# A minibinder against a DUF1801 domain-containing protein

The target is a DUF1801 domain-containing protein from Chloroflexota.

Target sequence: MTDLDIKTVGGNGSFEDVIAAAPPEIQALARAARELLADVMPGITEVPWARQKIAGYGVGPKKMSQHFCYIAPFKKHLNFGFMYGAHLPDPQKLLEGKGADLRHVKIRQAAELEDAGLRELIEEASRYLPKLK

Starting minibinder: MKKLSELSDEELAEIEEKYVPIIAEIAYKNKVSASQIIFDVREDFSDEFEEYVIRLPEDKFDEFIKLVKERIKSL

Folding the sequences together gives this model.
């Protein structure tokens, strides 16, 4: 009962390595976001890329084709990212960013991770990815 | 123009040509090591560059950082 139901792919550092340079409060947000992802999809695949300072999340190890979310720490917030965010329904207008496909939600406090709209975005993202297969 | 699945050799060259000097200048001005660039100056990244960092395979990311380090030496 001490471990989250996450399938971590090794070789590129740990999740703790991804967040280690961030302030303690941002590290706490990152750990909470990780727990949220595991709760939404038990058995989710996690690939930390410590030198790039991101952790990717999906149905397998391939970043571009199998991940639907990512976590990226900043100095004053956490980016909760969506690999295909430009294609998701976003009725509460939570998503930010101007990339071709990538979007993110900036998380500044723990209460924002409890938002039902954020959870709905994660669920939509997980369902979008199977359609790409 | 951007693809999430795979970056072509031409797209990689465009990223490097555009962003190596930008990132090197930021790192130089802020006196940060190239190994900490992503975290230390991340808030100054454009959405375009953040997407490329996410898309880069780790070996290509390591090559990018190597080029940034070389550029810093010339500043």
């Amino acid at each position: 009962m001490t471990d989250l139901d996450i399938k971590t792919v090794g070789g590129n550092g740990s999740f703790e390595d991804v967040i280690a340079a961030a302030p303690p409060e941002i590290q706490a947000l990152a750990r909470a976001a990780r727990e949220l992802l595991a709760d939404v999809m038990p058995g989710i695949t996690e690939v930390p890329w410590a030198r790039q300072k991101i952790a990717g999340y999906g149905v397998g190890p391939k970043k571009m084709s199998q991940h639907f979310c990512y976590i990226a720490p900043f100095k004053k917030h956490l980016n909760f990212g969506f690999m295909y965010g430009a294609h998701l329904p976003d009725p509460q207008k939570l998503l930010e960013g101007k990339g071709a496909d990538l979007r993110h939600v900036k998380i500044r406090q723990a209460a924002e991770l409890e938002d039902a709209g954020l959870r709905e975005l994660i669920e939509e993202a997980s369902r979008y990815l199977p359609k790409l297969k | 123009m951007k693809k999430l699945s795979e970056l072509s050799d031409e797209e990689l060259a465009e990223i490097e040509e555009k962003y190596v000097p930008i990132i090197a200048e930021i790192a130089y001005k802020n006196k940060v090591s190239a190994s900490q660039i992503i975290f230390d100056v991340r808030e100054d990244f454009s959405d375009e560059f953040e997407e490329y960092v996410i898309r880069l395979p780790e070996d290509k990311f390591d090559e990018f950082i190597k080029l940034v380090k070389e550029r810093i030496k010339s500043l």

All structures here are computed rather than measured, so every effect on binding is a prediction.

## Trial 1: E43→K

E43, in the binder's second helix, lies against target F74 and H77 and hydrogen-bonds to the backbone of target K76. With lysine here, the variant underperforms the starting design, its parent, by a wide margin in silico and is dropped.

No reliable bound arrangement emerges. Lysine cannot accept a hydrogen bond as glutamate does, and it brings positive charge toward target K75 and K76, either of which could explain the loss.

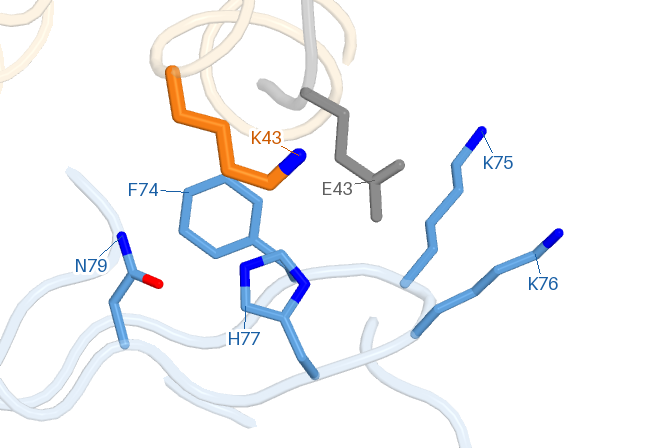
E43→K overlaid on the parent's pose near target F74, K75, K76 and H77, with the old side chain gray, the new one orange and target residues blue. Each close-up shows one of several predicted models, with close polar atoms joined by dashes; the description keeps to bonds found in a majority of the models.

## Trial 2: E43→I, I54→L, E58→Q

Alongside E43, this trial changes binder I54, which sits in the third helix among target I54, Y70, M83 and L102, and binder E58, which meets target N12 and W49 from the fourth helix. In silico, the variant greatly underperforms the parent.

Again the complex cannot be modeled with confidence. Isoleucine removes the carboxylate at 43 and leucine reshapes a hydrophobic contact, but their effects cannot be separated from that of Q58.

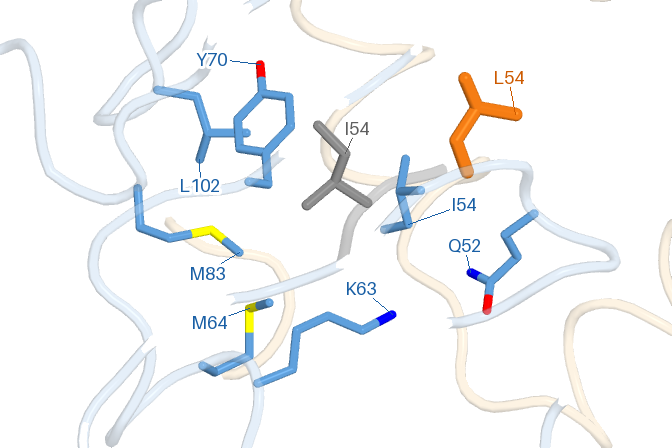
I54→L overlaid on the parent's pose, with target I54, Y70, M83 and L102.

## Trial 3: L4→E, R42→L, E58→Y

Binder L4, in the N-terminal loop, rests on target M64, Y84, D101 and L102. Binder R42 hydrogen-bonds to the target backbone at Q52, K53 and P73, while E58 touches target N12 and W49. The combination underperforms in silico, and the parent stays.

The pose shifts. Y58 adds hydrogen bonds to target R51, but E4 only grazes the target and L42 keeps just a contact with target F74. Those losses may outweigh the tyrosine's gains.

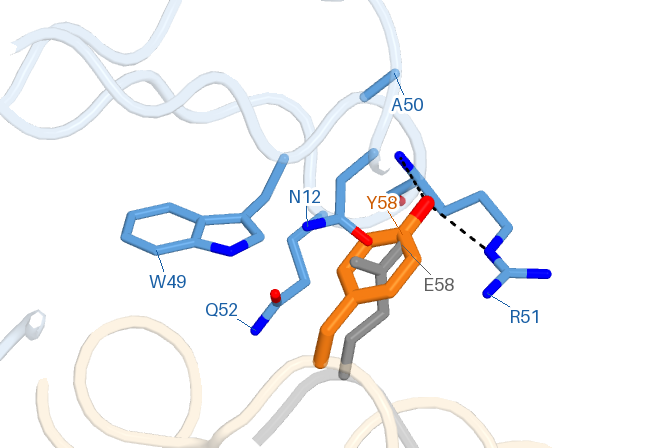
E58→Y beside target N12, W49, R51 and Q52.

## Trial 4: K2→G, K3→P, E58→P

Binder K2 only brushes target A100, K3 has no lasting partner, and E58 lies against target N12 and W49. This variant outperforms the parent in silico and replaces it.

P3 now meets target S65, P58 retains the glutamate's partners, and G2 makes little contact. Proline restricts backbone motion, so it may steady the loop or the start of the fourth helix, though no substitution can be credited alone.

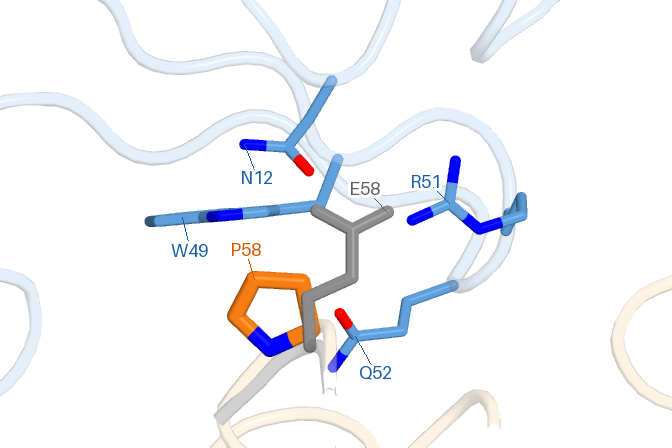
E58→P beside target N12, W49, R51 and Q52.

## Trial 5: F39→I, R42→Y, P58→A

Binder F39 covers target A21, A22 and P73 through K75. Nearby, R42 bonds to the backbone of target K53 and P73, and P58 contacts target N12 and W49. The variant falls far behind, underperforming the parent in silico.

I39 keeps the phenylalanine's partners, but Y42 loses the hydrogen bonds and A58 leaves W49. The backbone at binder V53 and L56 also releases target Q52. This erosion of contacts probably matters more than the new hydrogen bonds from binder E50.

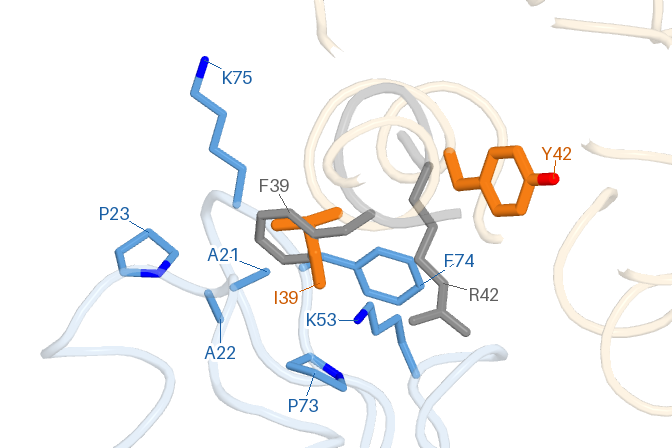
F39→I and R42→Y near target A21, A22, K53, P73, F74 and K75.

## Trial 6: L56→S

Binder L56, in the loop between the third and fourth helices, hydrogen-bonds through its backbone to target Q52 and K63. Serine underperforms leucine in silico and is not kept.

The bond to K63 survives, but the one to Q52 disappears. Since these are main-chain bonds, leucine's contribution is probably indirect, with its bulk helping to hold the loop in position.

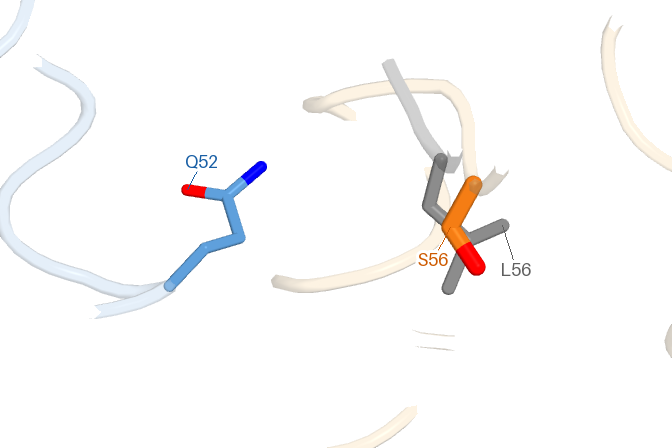
L56→S beside target Q52.

## Trial 7: R42→W, V53→H, L56→A

Binder R42 bonds to the backbone of target K53 and P73. V53 and L56 both use their own backbones to engage target Q52, and L56 also reaches target K63. Together, the substitutions underperform the parent in silico.

H53 bonds to the Q52 backbone and touches target I54, but W42 finds no stable partner and A56 scarcely reaches K63. Losing arginine and again shrinking residue 56 are both plausible causes.

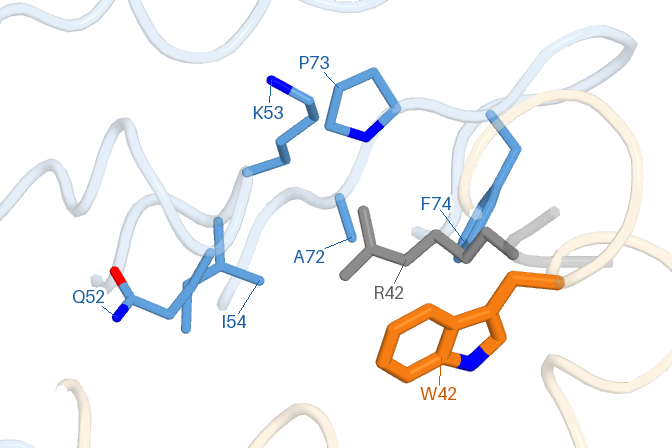
R42→W near target Q52, K53, P73 and F74.

## Trial 8: E16→V

E16, in the binder's first helix, has no persistent contact with the target. The variant roughly matches the parent in silico, so glutamate is retained.

Valine likewise stays clear of the target, which fits a position with little role in recognition.

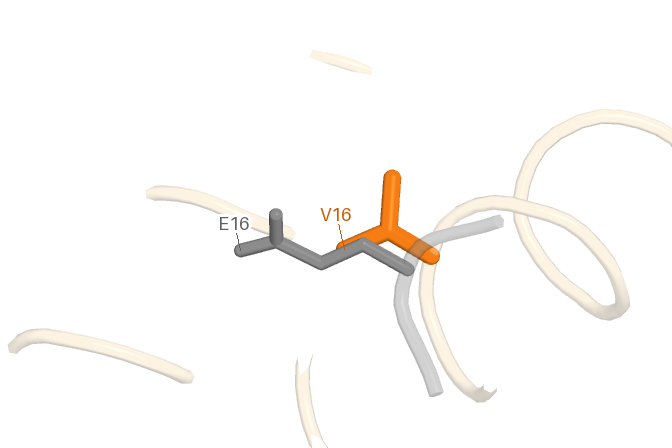
E16→V, with no target residue near enough to be drawn.

## Trial 9: M1→S, S5→K, F39→Q

Binder M1 lies on target Y128, S5 grazes target M64, and F39 spans target A21, A22 and P73 through K75. In silico, the variant outperforms its parent and is carried forward.

Q39 keeps only the target alanines, while S1 and K5 touch lightly. Elsewhere, binder L4 gains target M83, E50 gains target F74 and R55 gains target L102. The binder may be seating better overall. Whichever substitution is responsible, an aromatic ring at 39 appears dispensable.

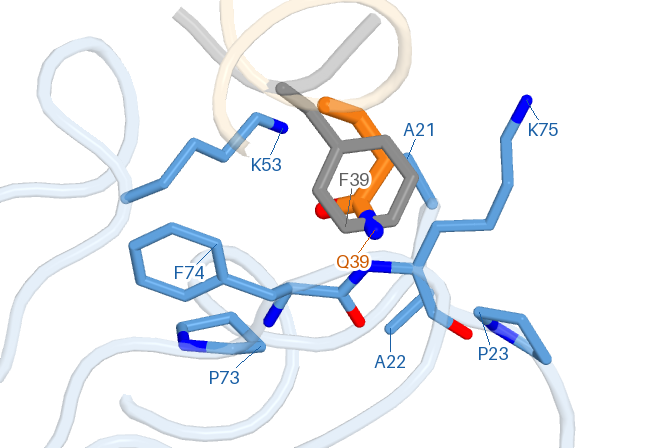
F39→Q near target A21, A22, P73, F74 and K75.

## Trial 10: Q36→L, E43→N, E50→Q

Binder Q36 has no steady partner, E43 lies along target F74 through H77 and bonds to the backbone of K75 and K76, and E50 touches target F74. The result underperforms the parent heavily in silico.

L36 hardly reaches target A21, and Q50 bonds to target N79. The shorter, neutral N43 keeps only F74 and loses its hydrogen bonds. That is a likely cause, consistent with the earlier replacements at 43, though it is not isolated here.

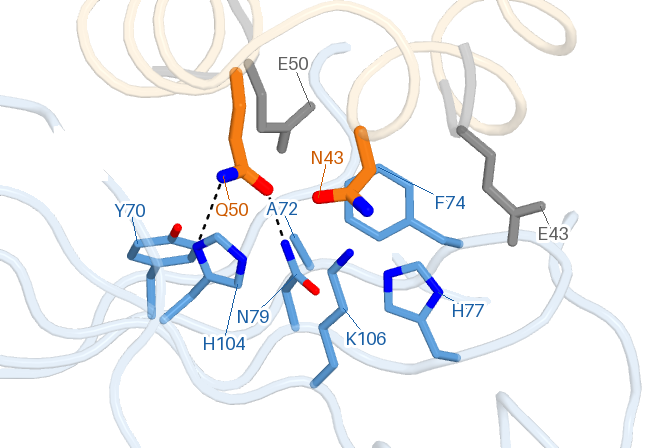
E43→N and E50→Q near target Y70, F74, H77 and N79.

## Trial 11: I54→V, P58→Q, F61→Y

Binder I54 occupies the hydrophobic patch of target I54, Y70, M83 and L102. P58 rests on target W49, and F61 on target R51 and Q52. This set sharply underperforms the parent in silico.

V54 no longer reaches target I54, and Y61 loses R51. Q58 adds a hydrogen bond to target N12, which apparently cannot compensate for looser packing or the loss of proline's rigidity.

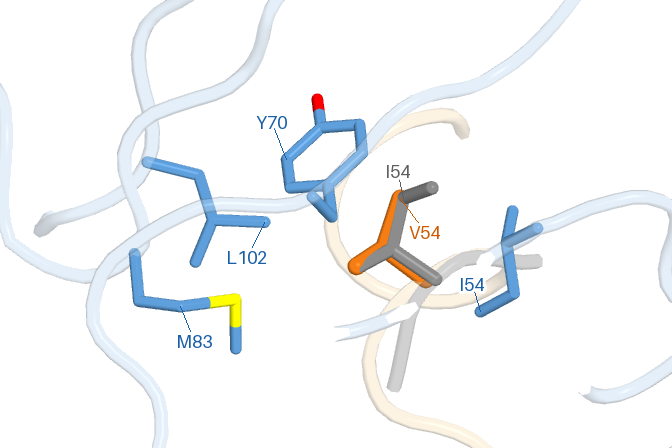
I54→V among target I54, Y70, M83 and L102.

## Trial 12: L4→T, L56→W, D62→V

Binder L4 nestles among target M64, M83, Y84, D101 and L102. L56 makes backbone bonds to target Q52 and K63, and D62 forms a salt bridge with target R51. The parent is retained, as the variant underperforms it in silico.

W56 preserves both bonds. T4 bonds to D101 but gives up M83, L102 and a backbone bond with M64, and V62 cannot form the salt bridge. Either the smaller residue at 4 or the missing charge at 62 could account for the decline.

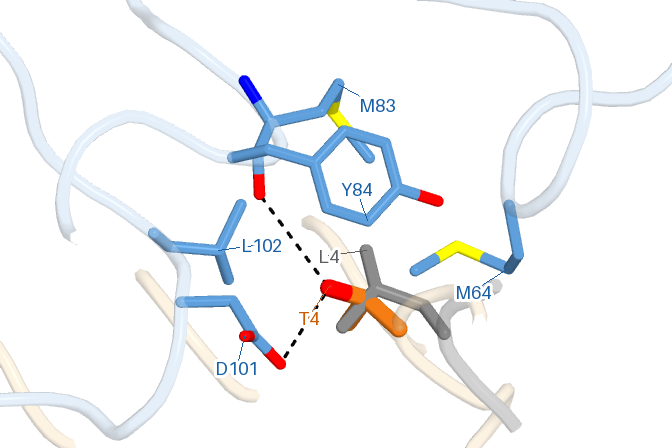
L4→T among target M64, M83, Y84, D101 and L102.

## Trial 13: I54→E

Binder I54 contacts target I54, Y70, M83 and L102, and its backbone bonds to target K63. Glutamate underperforms it drastically in silico.

The prediction yields no dependable pose. A carboxylate in this largely nonpolar patch would have to shed water without a good replacement partner, which probably explains so large an effect from one substitution.

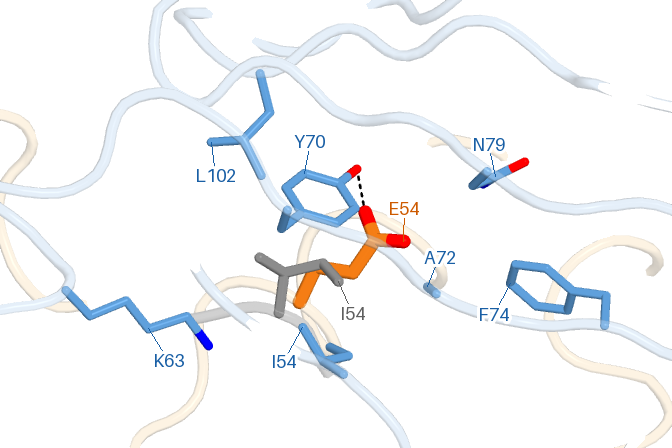
I54→E near target I54, K63, Y70 and L102.

## Trial 14: G2→A, R42→A, I54→V

Binder G2 skims target Y84 and L132, R42 bonds to the backbone of target Q52, K53 and P73, and I54 sits in the hydrophobic patch. In silico, this variant underperforms by a large margin, leaving the parent in place.

A2 behaves much like glycine. A42 loses the hydrogen bonds, and V54 again falls short of target I54. Both truncations remove contacts, so they may share the cost.

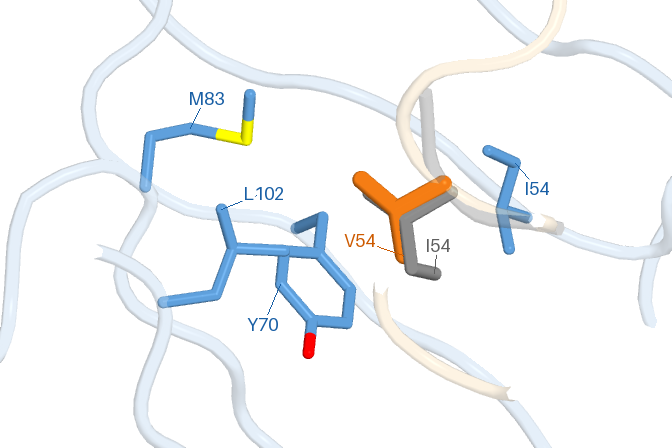
I54→V beside target I54, Y70, M83 and L102.

## Trial 15: I65→V

I65, in the binder's fourth helix, makes no sustained contact with the target. Valine outperforms isoleucine in silico, and this variant becomes the parent.

V65 does not engage the target either. Binder D40 gains a salt bridge with target K75, and Q39 moves from target A21 to K53, while binder I38 and R42 lose interactions with K53. A small repacking within the binder is possible, but the contacts do not clearly explain the gain.

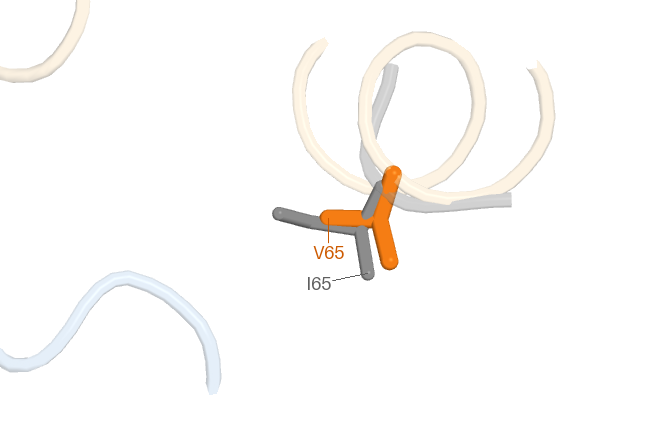
I65→V, with no target residue within drawing range.

## Trial 16: L4→M, E51→T, P58→N

Binder L4 fills the site around target M83, Y84 and L102 and pairs its backbone with that of target M64. E51 bonds to the backbone of target G99, and P58 lies on target W49. The new design underperforms the parent severely in silico.

M4 keeps leucine's neighbors but loses the backbone pairing, and T51 no longer reaches G99. N58 gains a hydrogen bond to W49. The lost bonds and the removal of proline may all contribute.

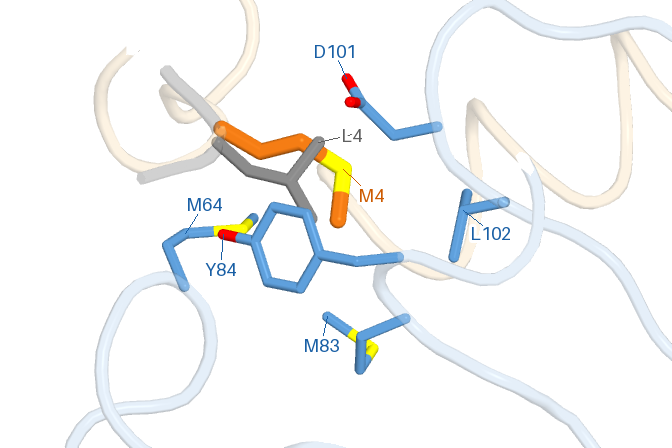
L4→M among target M64, M83, Y84, D101 and L102.

## Trial 17: R42→L

In the current parent, binder R42 hydrogen-bonds to the backbone of target Q52 and leans on target F74. Leucine greatly underperforms arginine in silico and is discarded.

L42 still touches F74 but cannot donate a side-chain hydrogen bond. With no other substitution involved, the result suggests that arginine's long reach and charged, hydrogen-bonding tip matter beyond simple packing.

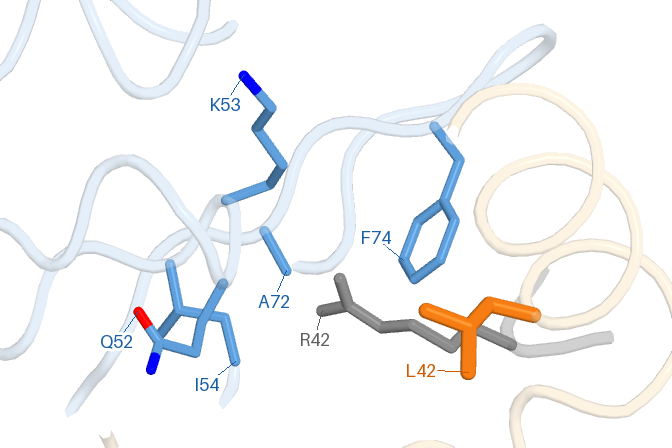
R42→L near target Q52, K53 and F74.

## The resulting design

The best design is that of trial 15, which carries M1→S, K2→G, K3→P, S5→K, F39→Q, E58→P and I65→V. It far outperforms the starting design in silico, and its interface is predicted with confidence.

Final sequence: SGPLKELSDEELAEIEEKYVPIIAEIAYKNKVSASQIIQDVREDFSDEFEEYVIRLPPDKFDEFVKLVKERIKSL

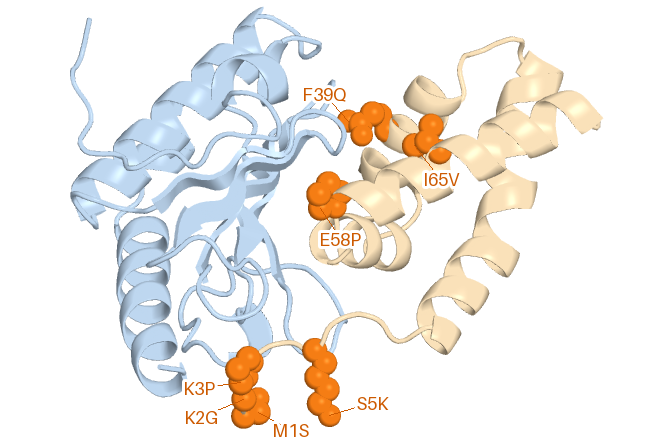
The final complex, with the target pale blue, the binder pale orange and the side chains that differ from the start as orange spheres.

## What the target asks of a binder

The predictions favor isoleucine at binder position 54, against target I54, Y70, M83 and L102. They also favor arginine at 42, reaching the target backbone around Q52, and glutamate at 43, bonding to the backbone of target K75 and K76. Leucine at 56 appears to support the loop's bonds to target Q52 and K63.

Evidence from combined substitutions is less direct. It favors leucine at binder position 4 near target M83 and L102, glutamate at 51 near target G99, proline at 58 on target W49, and phenylalanine at 61 and aspartate at 62 beside target R51. Glutamine is accommodated at 39, and valine is preferred at 65, away from the interface.

The modeled results argue against an acidic residue at 54, a positive charge at 43, a hydrophobic replacement at 42 and a small side chain at 56. New hydrogen bonds elsewhere do not rescue variants that give up these interactions.